The target is the DUF4440 domain-containing protein from Actinomycetes.

Target sequence: MSGSDLDLAVEHYHQALDAFVMGDAAPQKKMFSTRDDVTLANPLGPPARGRSEVEKTMDRAVSLLREGEPTRFERISAYAGPDLGYIVEIERTRAKVTTIFRLEDEGWKVIHRHADPITSPRPIETVVQT

Starting binder, a nanobody: QVQLQESGGGLVQAGGSLRLSCAASGGTSDIEVSGWFRQAPGKEREFVAASEWEGSRTYYADSVRGRFTISRDNAKNTVYLEMNSLKPEDTAVYYCAANTYFVPESLLPENLQFWGQGTQVTVSS

Backbone model:
């Protein structure tokens, strides 16, 4: 498989996340596009927008992580177009994560990561505001 | 609703030790990670330590690594922080926190779902 295939990029992205939990943000930063339209949506709070904010968020998070074990990934869905693709995964413990990739000159790059907690479904009556 | 209650704070001399406890109640079956944060006057709340609820993984801020130990008693739904070799800069209100999920970003304070009321730790020189 060529290095431009999305599946290879996903493998590198998973390796980058494993390095991240060990305290090394450099592979993850390399997987993300350097363009200012990148975004990172953590489960709570507003999304980080643009390369600078995304990197600052990574630096803050990685400073809390040392000697971590490899992350677990369960593929739910994937799509690979000619220059845009995505994966939907369950990561580690009870988080659903969508990662969007764009093909750029240097290969496939992450342009968006969106993580949500997995919660139990609730009846519609409990979420309706009156 | 998950409720967290800290205890064990107090006044101690530099070089001393304390053990903090955080008891969880109300809907605890969904907790995946819990841990400790602290806030000194005029400073932002900062991460101290965390433990996965069902696993063996623990996490420490560099400032406390080697001095503090997090542990848990799942039968009591309680997480502990053993604080040794305490320094005056460890003086803060210590908060217990917990989440129902874990991703690498989960330990940032803005990503924590549940918080205790805090317990004061004061380390005199």
């Amino acid at each position: 498989m060529s290095g431009s295939d999305l599946d290879l990029a996903v493998e590198h992205y998973h390796q980058a996340l494993d390095a991240f939990v060990m305290g090394d943000a450099a592979p993850q930063k390399k997987m993300f596009s350097t363009r200012d339209d990148v975004t990172l949506a953590n489960p709570l709070g507003p999304p980080a927008r643009g390369r600078s904010e995304v990197e600052k968020t990574m630096d803050r998070a990685v400073s809390l992580l040392r000697e971590g074990e490899p992350t677990r990934f369960e593929r739910i869905s994937a799509y690979a177009g000619p220059d845009l693709g995505y994966i939907v995964e369950i990561e580690r413990t009870r988080a659903k994560v969508t990662t969007i990739f764009r093909l750029e000159d240097e290969g496939w790059k992450v342009i968006h990561r969106h993580a949500d907690p997995i919660t139990s479904p609730r009846p519609i009556e409990t979420v309706v505001q009156t | 609703q998950v409720q967290l209650q800290e205890s064990g704070g107090g006044l101690v001399q530099a070089g001393g030790s304390l053990r903090l406890s955080c008891a969880a109640s109300g809907g605890t079956s969904d907790i995946e990670v819990s841990g400790w944060f602290r806030q000194a006057p005029g400073k932002e709340r900062e991460f101290v330590a965390a433990s996965e609820w069902e696993g063996s993984r623990t996490y420490y801020a560099d400032s406390v690594r080697g001095r503090f130990t997090i542990s848990r008693d799942n039968a009591k739904n309680t997480v502990y922080l053993e604080m040794n070799s305490l320094k005056p800069e460890d003086t803060a209100v210590y908060y217990c926190a917990a989440n129902t999920y874990f991703v690498p970003e989960s330990l940032l304070p803005e990503n924590l779902q549940f918080w205790g009321q805090g317990t004061q730790v004061t380390v005199s020189s």

The structures and the effects described here were all computed, the effects from scores of the modelled interface, and nothing was measured in an experiment.

The first trial placed proline in place of Asp30. Counting straight along the binder chain, this residue lies in CDR1, the first of the nanobody's three binding loops. Asp30 formed a salt bridge with the target's Arg94, an arginine that the binder's Glu32 also paired with. In the event of this replacement, affinity for the target would probably increase, so the proline was carried forward into the template. Pro30 now rested against Arg94 without pairing with its charge. Elsewhere in the binder, the backbone of Thr100 gained a hydrogen bond to Arg94, Tyr101 came to lie against the same arginine, and Asn111 touched the target's Asn42. A likely reason is that the new contacts around Arg94 more than repaid the lost salt bridge, especially as Glu32 could still supply a negative charge there.

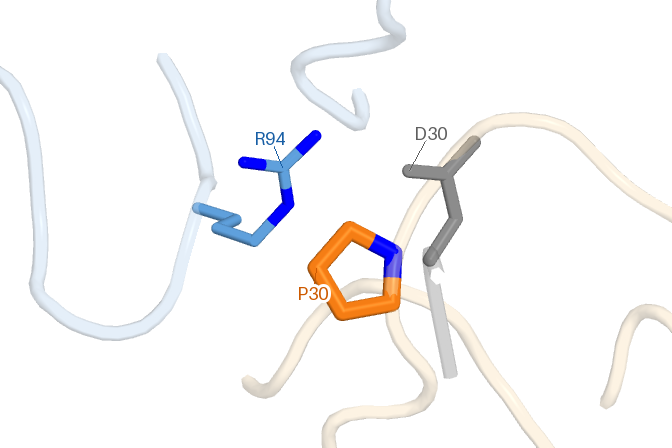
Proline in place of Asp30, with the old side chain in gray, the new one in orange and the target's Arg94 in blue. Each close-up shows one of several predicted models, with close polar atoms joined by dashes; the text goes by what most predictions agree on, which may be fewer bonds.

The second trial turned to CDR3, the longest of the loops, with leucine in place of Pro104. In the template, Pro104 sat against Phe20 and Val21 on a target helix, a small apolar contact. The binder was altered by this replacement, and its predicted grip on the target was thereby loosened; the template kept its proline. The model could not settle on a reliable position for Leu104, so there are no new contacts to compare. Leucine is apolar too, which suggests that apolar character alone was not enough here. Its more flexible side chain may have been harder to hold in place than the rigid proline.

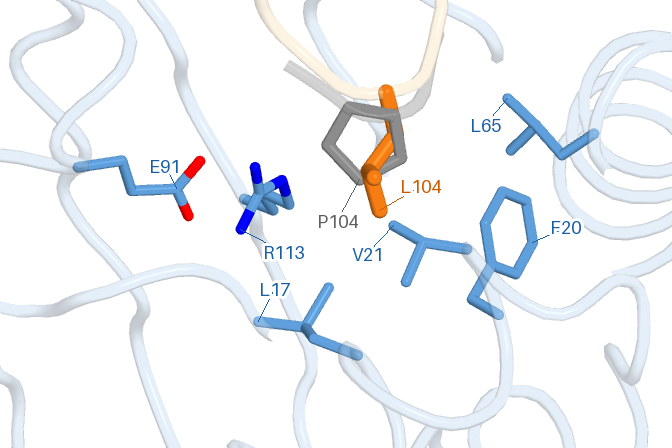
Leucine in place of Pro104, shown with the target's Leu17, Phe20, Val21, Leu65, Glu91 and Arg113.

The third trial made two replacements together: glycine in place of Glu32 in CDR1, and isoleucine in place of Val103 in CDR3. Glu32 lay against the target's Thr93 and Arg94 and formed a salt bridge with Arg94. Val103 lay against Pro43. All told, the variant with both replacements was predicted to bind the target more strongly, and both entered the template. Gly32 made almost no contact, while Ile103 reached Asn42, Pro43 and Ala115. The backbones of Pro30 and Ile31 each gained a hydrogen bond to Arg94, and Glu54 came to rest against Thr93. On the other side of the ledger, Asn111 lost its contact with Asn42 and its hydrogen bond to the backbone of Leu44, and Gln113 lost its contact with Leu44. The larger apolar side chain of isoleucine plausibly helped, but the two replacements were never tested apart, so neither can be given the credit.

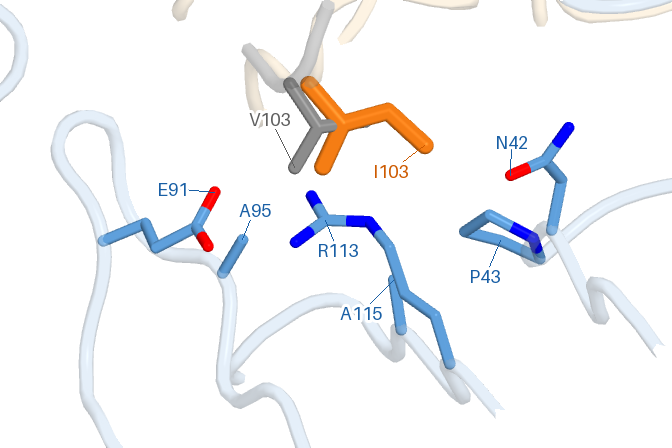
Isoleucine in place of Val103, shown with the target's Asn42, Pro43, Glu91, Ala95, Arg113 and Ala115.

The fourth trial placed aspartate in place of Glu110, near the end of CDR3. Glu110 formed a salt bridge with the target's Arg60, which sits on a helix. Given this replacement, the model would expect binding that is diminished, and Glu110 stayed in the template. Asp110 still paired with Arg60, and Leu108 even gained a contact with Leu64, so the listed contacts do not account for the loss. Aspartate carries the same charge on a side chain one carbon shorter, and that shorter reach may have made the pairing less favorable.

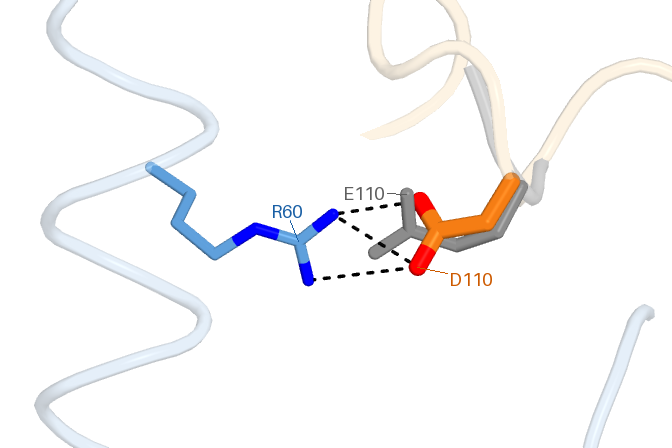
Aspartate in place of Glu110, shown with the target's Arg60.

The fifth trial stayed at the same position, with glutamine in place of Glu110. The residue being replaced was again the glutamate paired with the target's Arg60. In the event of this replacement, affinity for the target would probably decrease, and by a large margin, so the template was unchanged. The model found no dependable placement for Gln110, and the salt bridge was gone. Glutamine matches glutamate closely in size but has no charge. Taken with the aspartate trial, this suggests that the negative charge opposite Arg60 mattered a good deal, and the length of the side chain mattered as well.

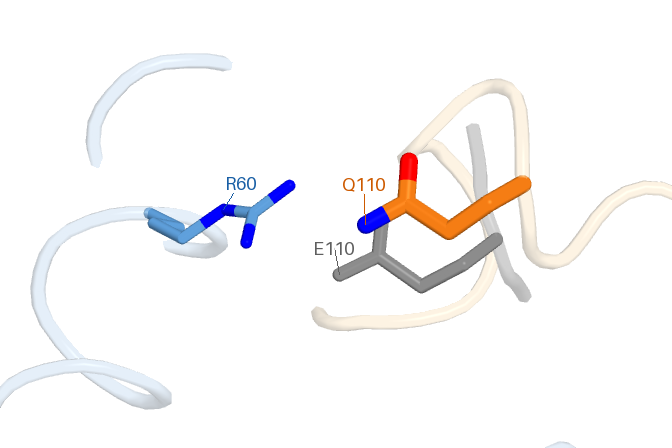
Glutamine in place of Glu110, shown with the target's Arg60.

The sixth trial moved to CDR2, with serine in place of Arg57. In the template, Arg57 lay against the target's Gly68 and Glu69 and hydrogen-bonded to Thr71, but it also sat close to Arg92, another positive charge. The binder was altered by this replacement, and its predicted grip on the target was thereby tightened, by a large margin; Ser57 joined the template. The serine side chain formed a hydrogen bond to the backbone of Glu69, and the binder's Tyr59 gained a contact with Gly68. The likeliest explanation is relief from the repulsion between two arginines, with a small polar side chain still able to bond to the target's loop.

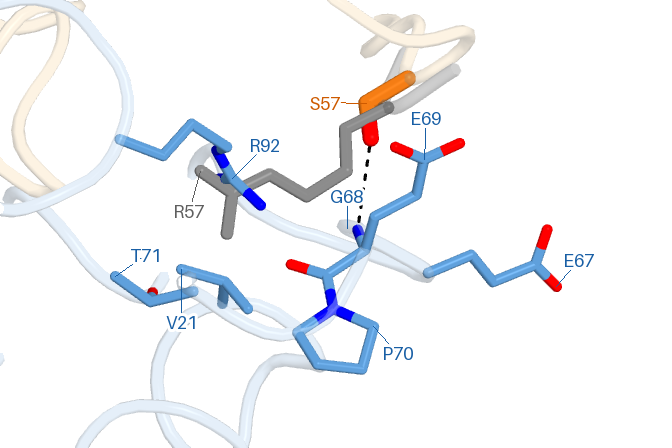
Serine in place of Arg57, shown with the target's Val21, Glu67, Gly68, Glu69, Pro70, Thr71 and Arg92.

The seventh trial tried asparagine in place of Ser57, the residue whose side chain was now hydrogen-bonded to the backbone of Glu69. All told, the asparagine variant was predicted to bind the target more weakly, and the serine was retained. Asn57 kept that hydrogen bond and added contacts with Gly68 and Glu69, yet the backbone of the neighboring Ser56 lost its own hydrogen bond to Glu69. Asparagine is polar like serine but larger, and the extra bulk may have fitted less well against this loop.

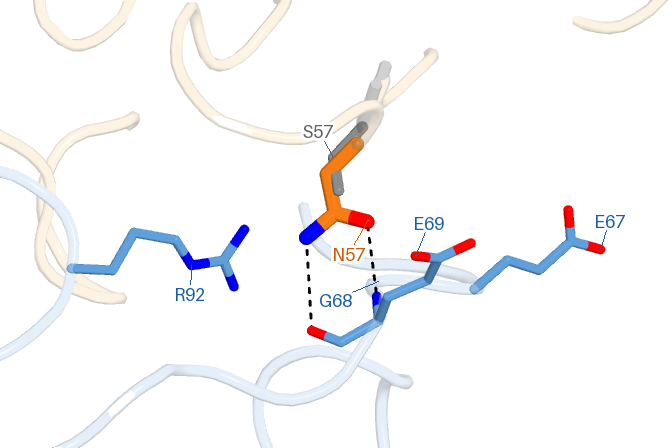
Asparagine in place of Ser57, shown with the target's Glu67, Gly68, Glu69 and Arg92.

The eighth trial placed proline in place of Ser57, again putting the side chain's hydrogen bond to the Glu69 backbone at stake. Given this replacement, the model would expect binding that is greatly diminished, and the template did not change. Pro57 touched Gly68 and Glu69, but its side chain cannot hydrogen-bond. Other losses came with it: the salt bridge between the binder's Glu54 and the target's Arg94, and the hydrogen bond from the Ser56 backbone to Glu69. A new salt bridge between the binder's Arg65 and the target's Glu67 evidently did not make up for them in the prediction. The missing polar group at position 57 is a probable part of the cause.

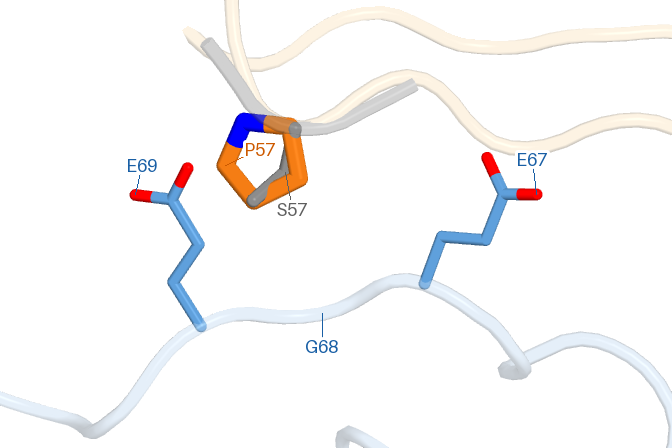
Proline in place of Ser57, shown with the target's Glu67, Gly68 and Glu69.

The ninth trial combined threonine in place of Tyr59 with alanine in place of Ile103. Tyr59, at the far end of CDR2, lay against the target's Leu65 and Gly68. Ile103, in CDR3, touched Asn42, Pro43 and Ala115. In the event of this pair of replacements, affinity for the target would probably decrease sharply, and neither was kept. Neither Thr59 nor Ala103 could be placed with any certainty. Both are smaller than the residues they replaced, so a loss of apolar contact surface is a reasonable inference, but this trial cannot say how the damage was shared between the two positions.

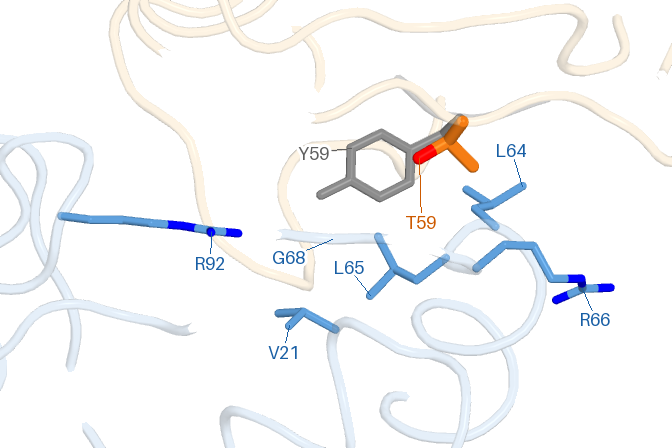
Threonine in place of Tyr59, shown with the target's Val21, Leu64, Leu65, Arg66, Gly68 and Arg92.

The tenth trial returned to position 104 with isoleucine in place of Pro104, which still rested against Phe20 and Val21. The binder was altered by this replacement, but its predicted grip on the target was kept much as it was, and the template retained its proline. Ile104 touched Leu17 and Phe20 instead. Around it, Ile103 lost its contacts with Asn42 and Ala115, and Glu105 lost its contact with Ala61. One apolar contact had been traded for another, which may be why the gains and losses roughly balanced.

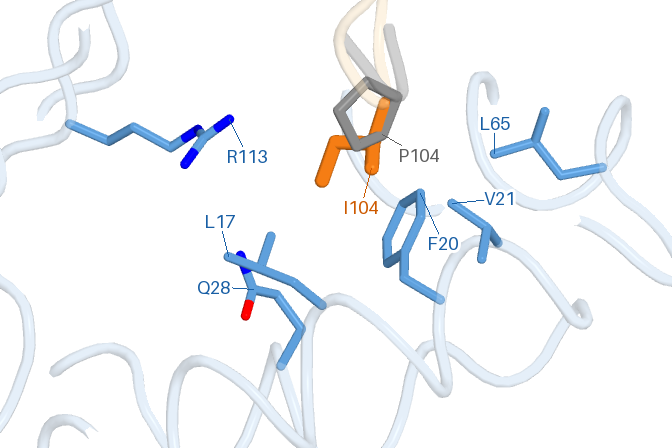
Isoleucine in place of Pro104, shown with the target's Leu17, Phe20, Val21, Gln28, Leu65 and Arg113.

The eleventh trial placed lysine in place of Tyr59, whose aromatic side chain lay against Leu65 and Gly68. All told, the lysine variant was predicted to bind the target much more weakly, and Tyr59 remained. Lys59 still touched Leu65 but not Gly68. The Glu54 backbone gained a hydrogen bond to Arg92, while the Ser57 side chain lost its bond to the backbone of Glu69. The probable reason is that a flexible, charged chain is a poor substitute for an aromatic ring against an apolar leucine.

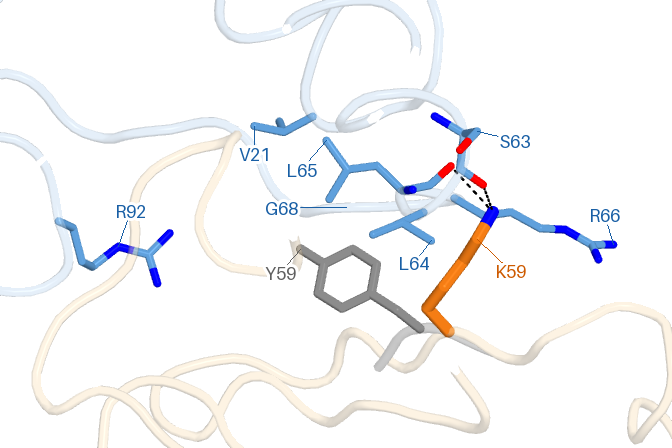
Lysine in place of Tyr59, shown with the target's Val21, Ser63, Leu64, Leu65, Arg66, Gly68 and Arg92.

The twelfth trial put leucine in place of Thr100, early in CDR3. Thr100 met the target through its backbone, which hydrogen-bonded to Arg94. Given this replacement, the model would expect binding that is diminished, so the threonine stayed. Leu100 kept the same backbone hydrogen bond, and no other contact was recorded as changed. The contacts therefore leave the result unexplained.

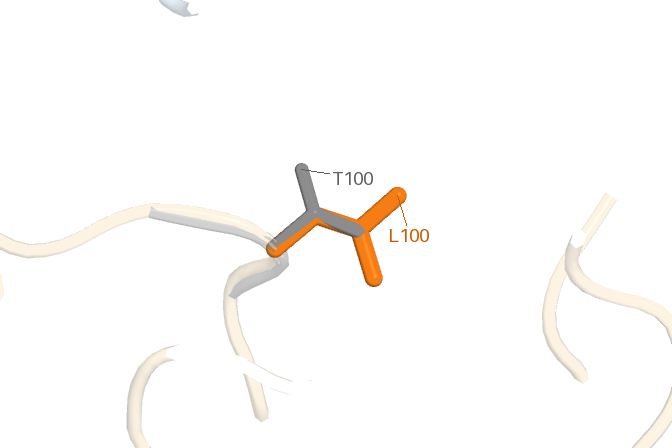
Leucine in place of Thr100, where no target residue is close enough to be drawn.

The thirteenth trial placed alanine in place of Ser56 in CDR2. Ser56 was bonded to the target's Glu69 twice, through its backbone and through its side chain. In the event of this replacement, affinity for the target would probably stay put, and the template was left as it was. Ala56 kept the backbone hydrogen bond and lost only the one from the side chain. That side-chain bond, then, probably contributed little to the predicted binding.

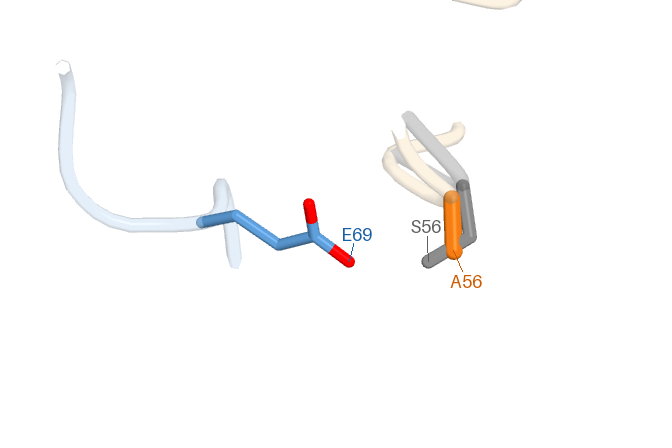
Alanine in place of Ser56, shown with the target's Glu69.

The fourteenth trial put phenylalanine in place of Pro104, the residue resting against Phe20 and Val21. The binder was altered by this replacement, and its predicted grip on the target was thereby loosened; proline was kept once more. Phe104 touched Leu17, Phe20 and Arg113, while Ile103 lost its contact with Asn42. The wider reach brought no predicted benefit, perhaps because the large ring fitted awkwardly. Size cannot be the whole story at this position, since leucine and isoleucine are equally large and yet fared differently.

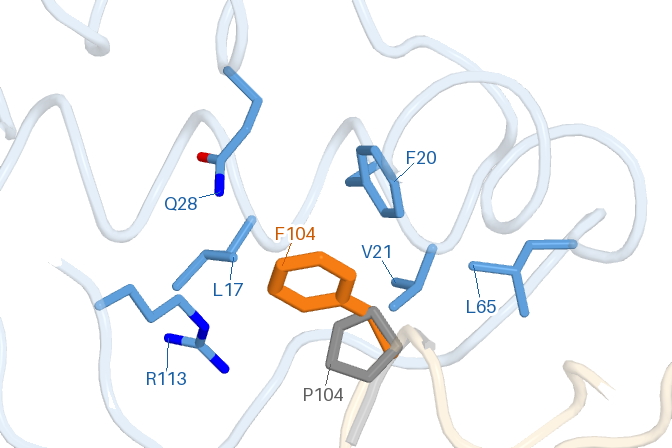
Phenylalanine in place of Pro104, shown with the target's Leu17, Phe20, Val21, Gln28, Leu65 and Arg113.

The fifteenth trial placed leucine in place of Ser57, with its side-chain hydrogen bond to the Glu69 backbone. All told, the leucine variant was predicted to bind the target far more weakly, and the serine stayed. Leu57 lay against Glu69, and both of Ser56's hydrogen bonds to that residue disappeared. Glu52 gained a hydrogen bond to Thr93. As with proline, an apolar side chain could not replace serine's hydrogen bond, and here it was also set against a charged glutamate.

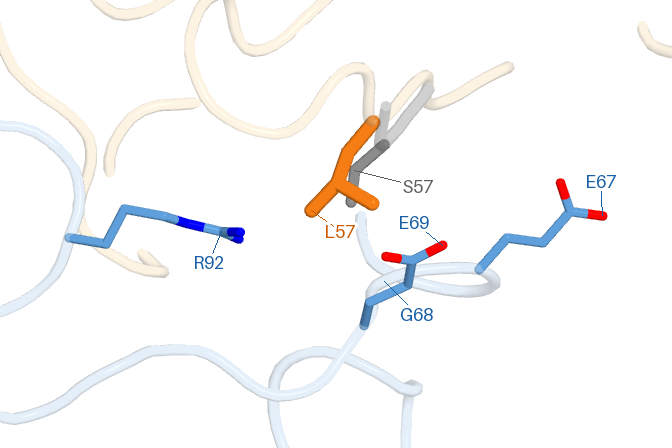
Leucine in place of Ser57, shown with the target's Glu67, Gly68, Glu69 and Arg92.

The sixteenth trial tried tyrosine in place of Thr100, whose backbone was hydrogen-bonded to Arg94. Given this replacement, the model would expect binding that is diminished, and the template kept Thr100. The backbone hydrogen bond survived, just as it had with leucine, and again the contacts offer no explanation. Both replacements were much larger than threonine, so bulk may be unwelcome here, though that is only a guess.

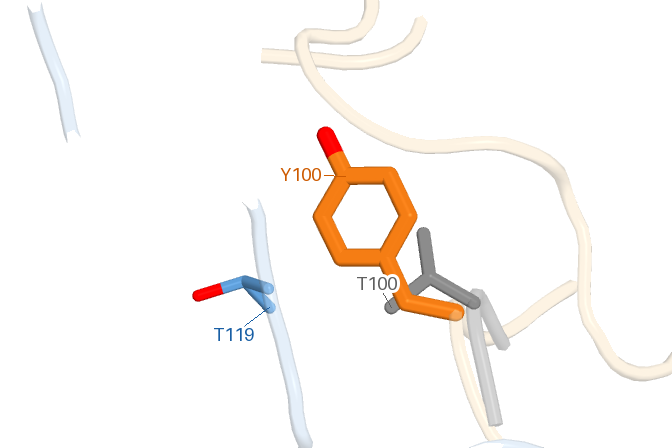
Tyrosine in place of Thr100, shown with the target's Thr119.

The seventeenth trial placed isoleucine in place of Tyr101 in CDR3. Tyr101 lay against the target's Pro43, Arg94 and Pro117. In the event of this replacement, affinity for the target would probably decrease, and the tyrosine was retained. Ile101 touched Arg94, Ala95 and Pro117 but not Pro43, and the neighboring Pro104 lost its contact with Val21. Isoleucine is apolar but has no aromatic ring, and a ring is well suited to lying against prolines and an arginine.

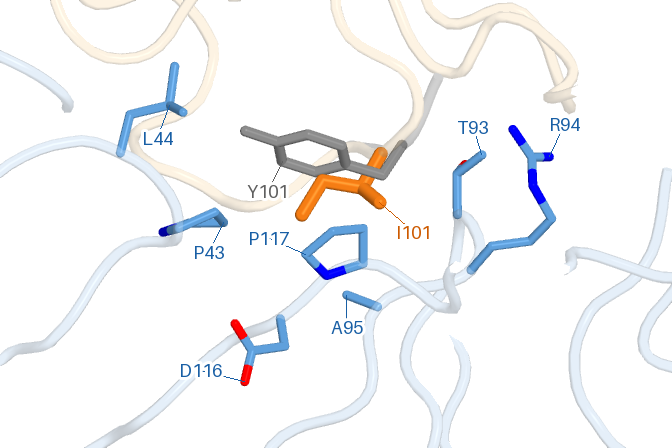
Isoleucine in place of Tyr101, shown with the target's Pro43, Leu44, Thr93, Arg94, Ala95, Asp116 and Pro117.

The eighteenth trial put valine in place of Gly55 in CDR2. Gly55, having no side chain, made only the faintest contact with the target's Glu69. The binder was altered by this replacement, and its predicted grip on the target was thereby tightened; Val55 was taken into the template. It lay against Glu69 and Arg92. The Ser56 backbone lost its hydrogen bond to Glu69, and Ile103 lost its contact with Asn42, but neither loss outweighed the gain. Valine probably helped by adding contact surface where the glycine had offered almost none.

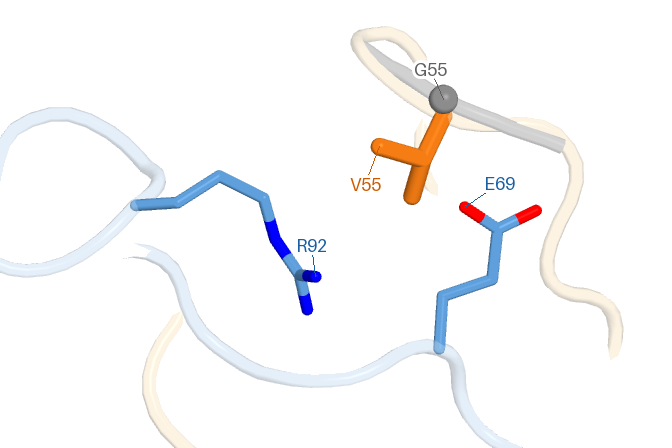
Valine in place of Gly55, shown with the target's Glu69 and Arg92.

That was the last trial, and its variant was the overall best, predicted to bind far more strongly than the starting nanobody. It carries Pro30, Gly32, Val55, Ser57 and Ile103.

Final binder: QVQLQESGGGLVQAGGSLRLSCAASGGTSPIGVSGWFRQAPGKEREFVAASEWEVSSTYYADSVRGRFTISRDNAKNTVYLEMNSLKPEDTAVYYCAANTYFIPESLLPENLQFWGQGTQVTVSS

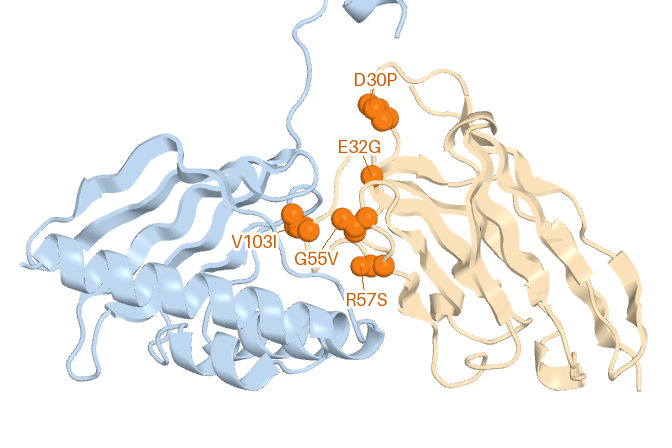
The whole final complex, with the target in pale blue, the binder in pale orange and the side chains that differ from the start as orange spheres.

What the predictions favor for this target is a binder that treats its arginines with care. Opposite Arg60, they favor a glutamate at position 110: shortening it cost some predicted binding, and removing its charge cost far more. In CDR2, Glu52 and Glu54 pair with Arg92 and Arg94 in the final model, though neither was itself varied. Around Arg94, however, more negative charge was not always better, since proline did better than aspartate at position 30. Glycine at 32 arrived together with Ile103, so its own effect remains unknown.

Position 57 calls for a small polar side chain that can hydrogen-bond to the backbone of Glu69. Serine served best; arginine, close to the target's Arg92, did far worse, as did proline and leucine, and asparagine fell short by less. Two positions away, at 55, the modest apolar side chain of valine was favored over glycine, so neighboring positions in the same loop can have quite different needs.

Aromatic rings are favored at 59, against Leu65 and Gly68, and at 101, against Pro43, Arg94 and Pro117. Position 104 needs a compact apolar residue facing the helix that holds Phe20: proline and isoleucine came out about even, while leucine and phenylalanine did worse. Isoleucine at 103 looks suitable beside Pro43 and Ala115, but it was only ever tested in company with another replacement. Threonine is the safer choice at 100, for reasons the contacts do not show, and position 56 tolerates either serine or alanine.

The things to avoid, then, are a positive charge at 57 or 59, the loss of the negative charge at 110, and apolar side chains at 57. More contacts are not a reliable sign of improvement either: several replacements touched more of the target and were still predicted to bind it less well.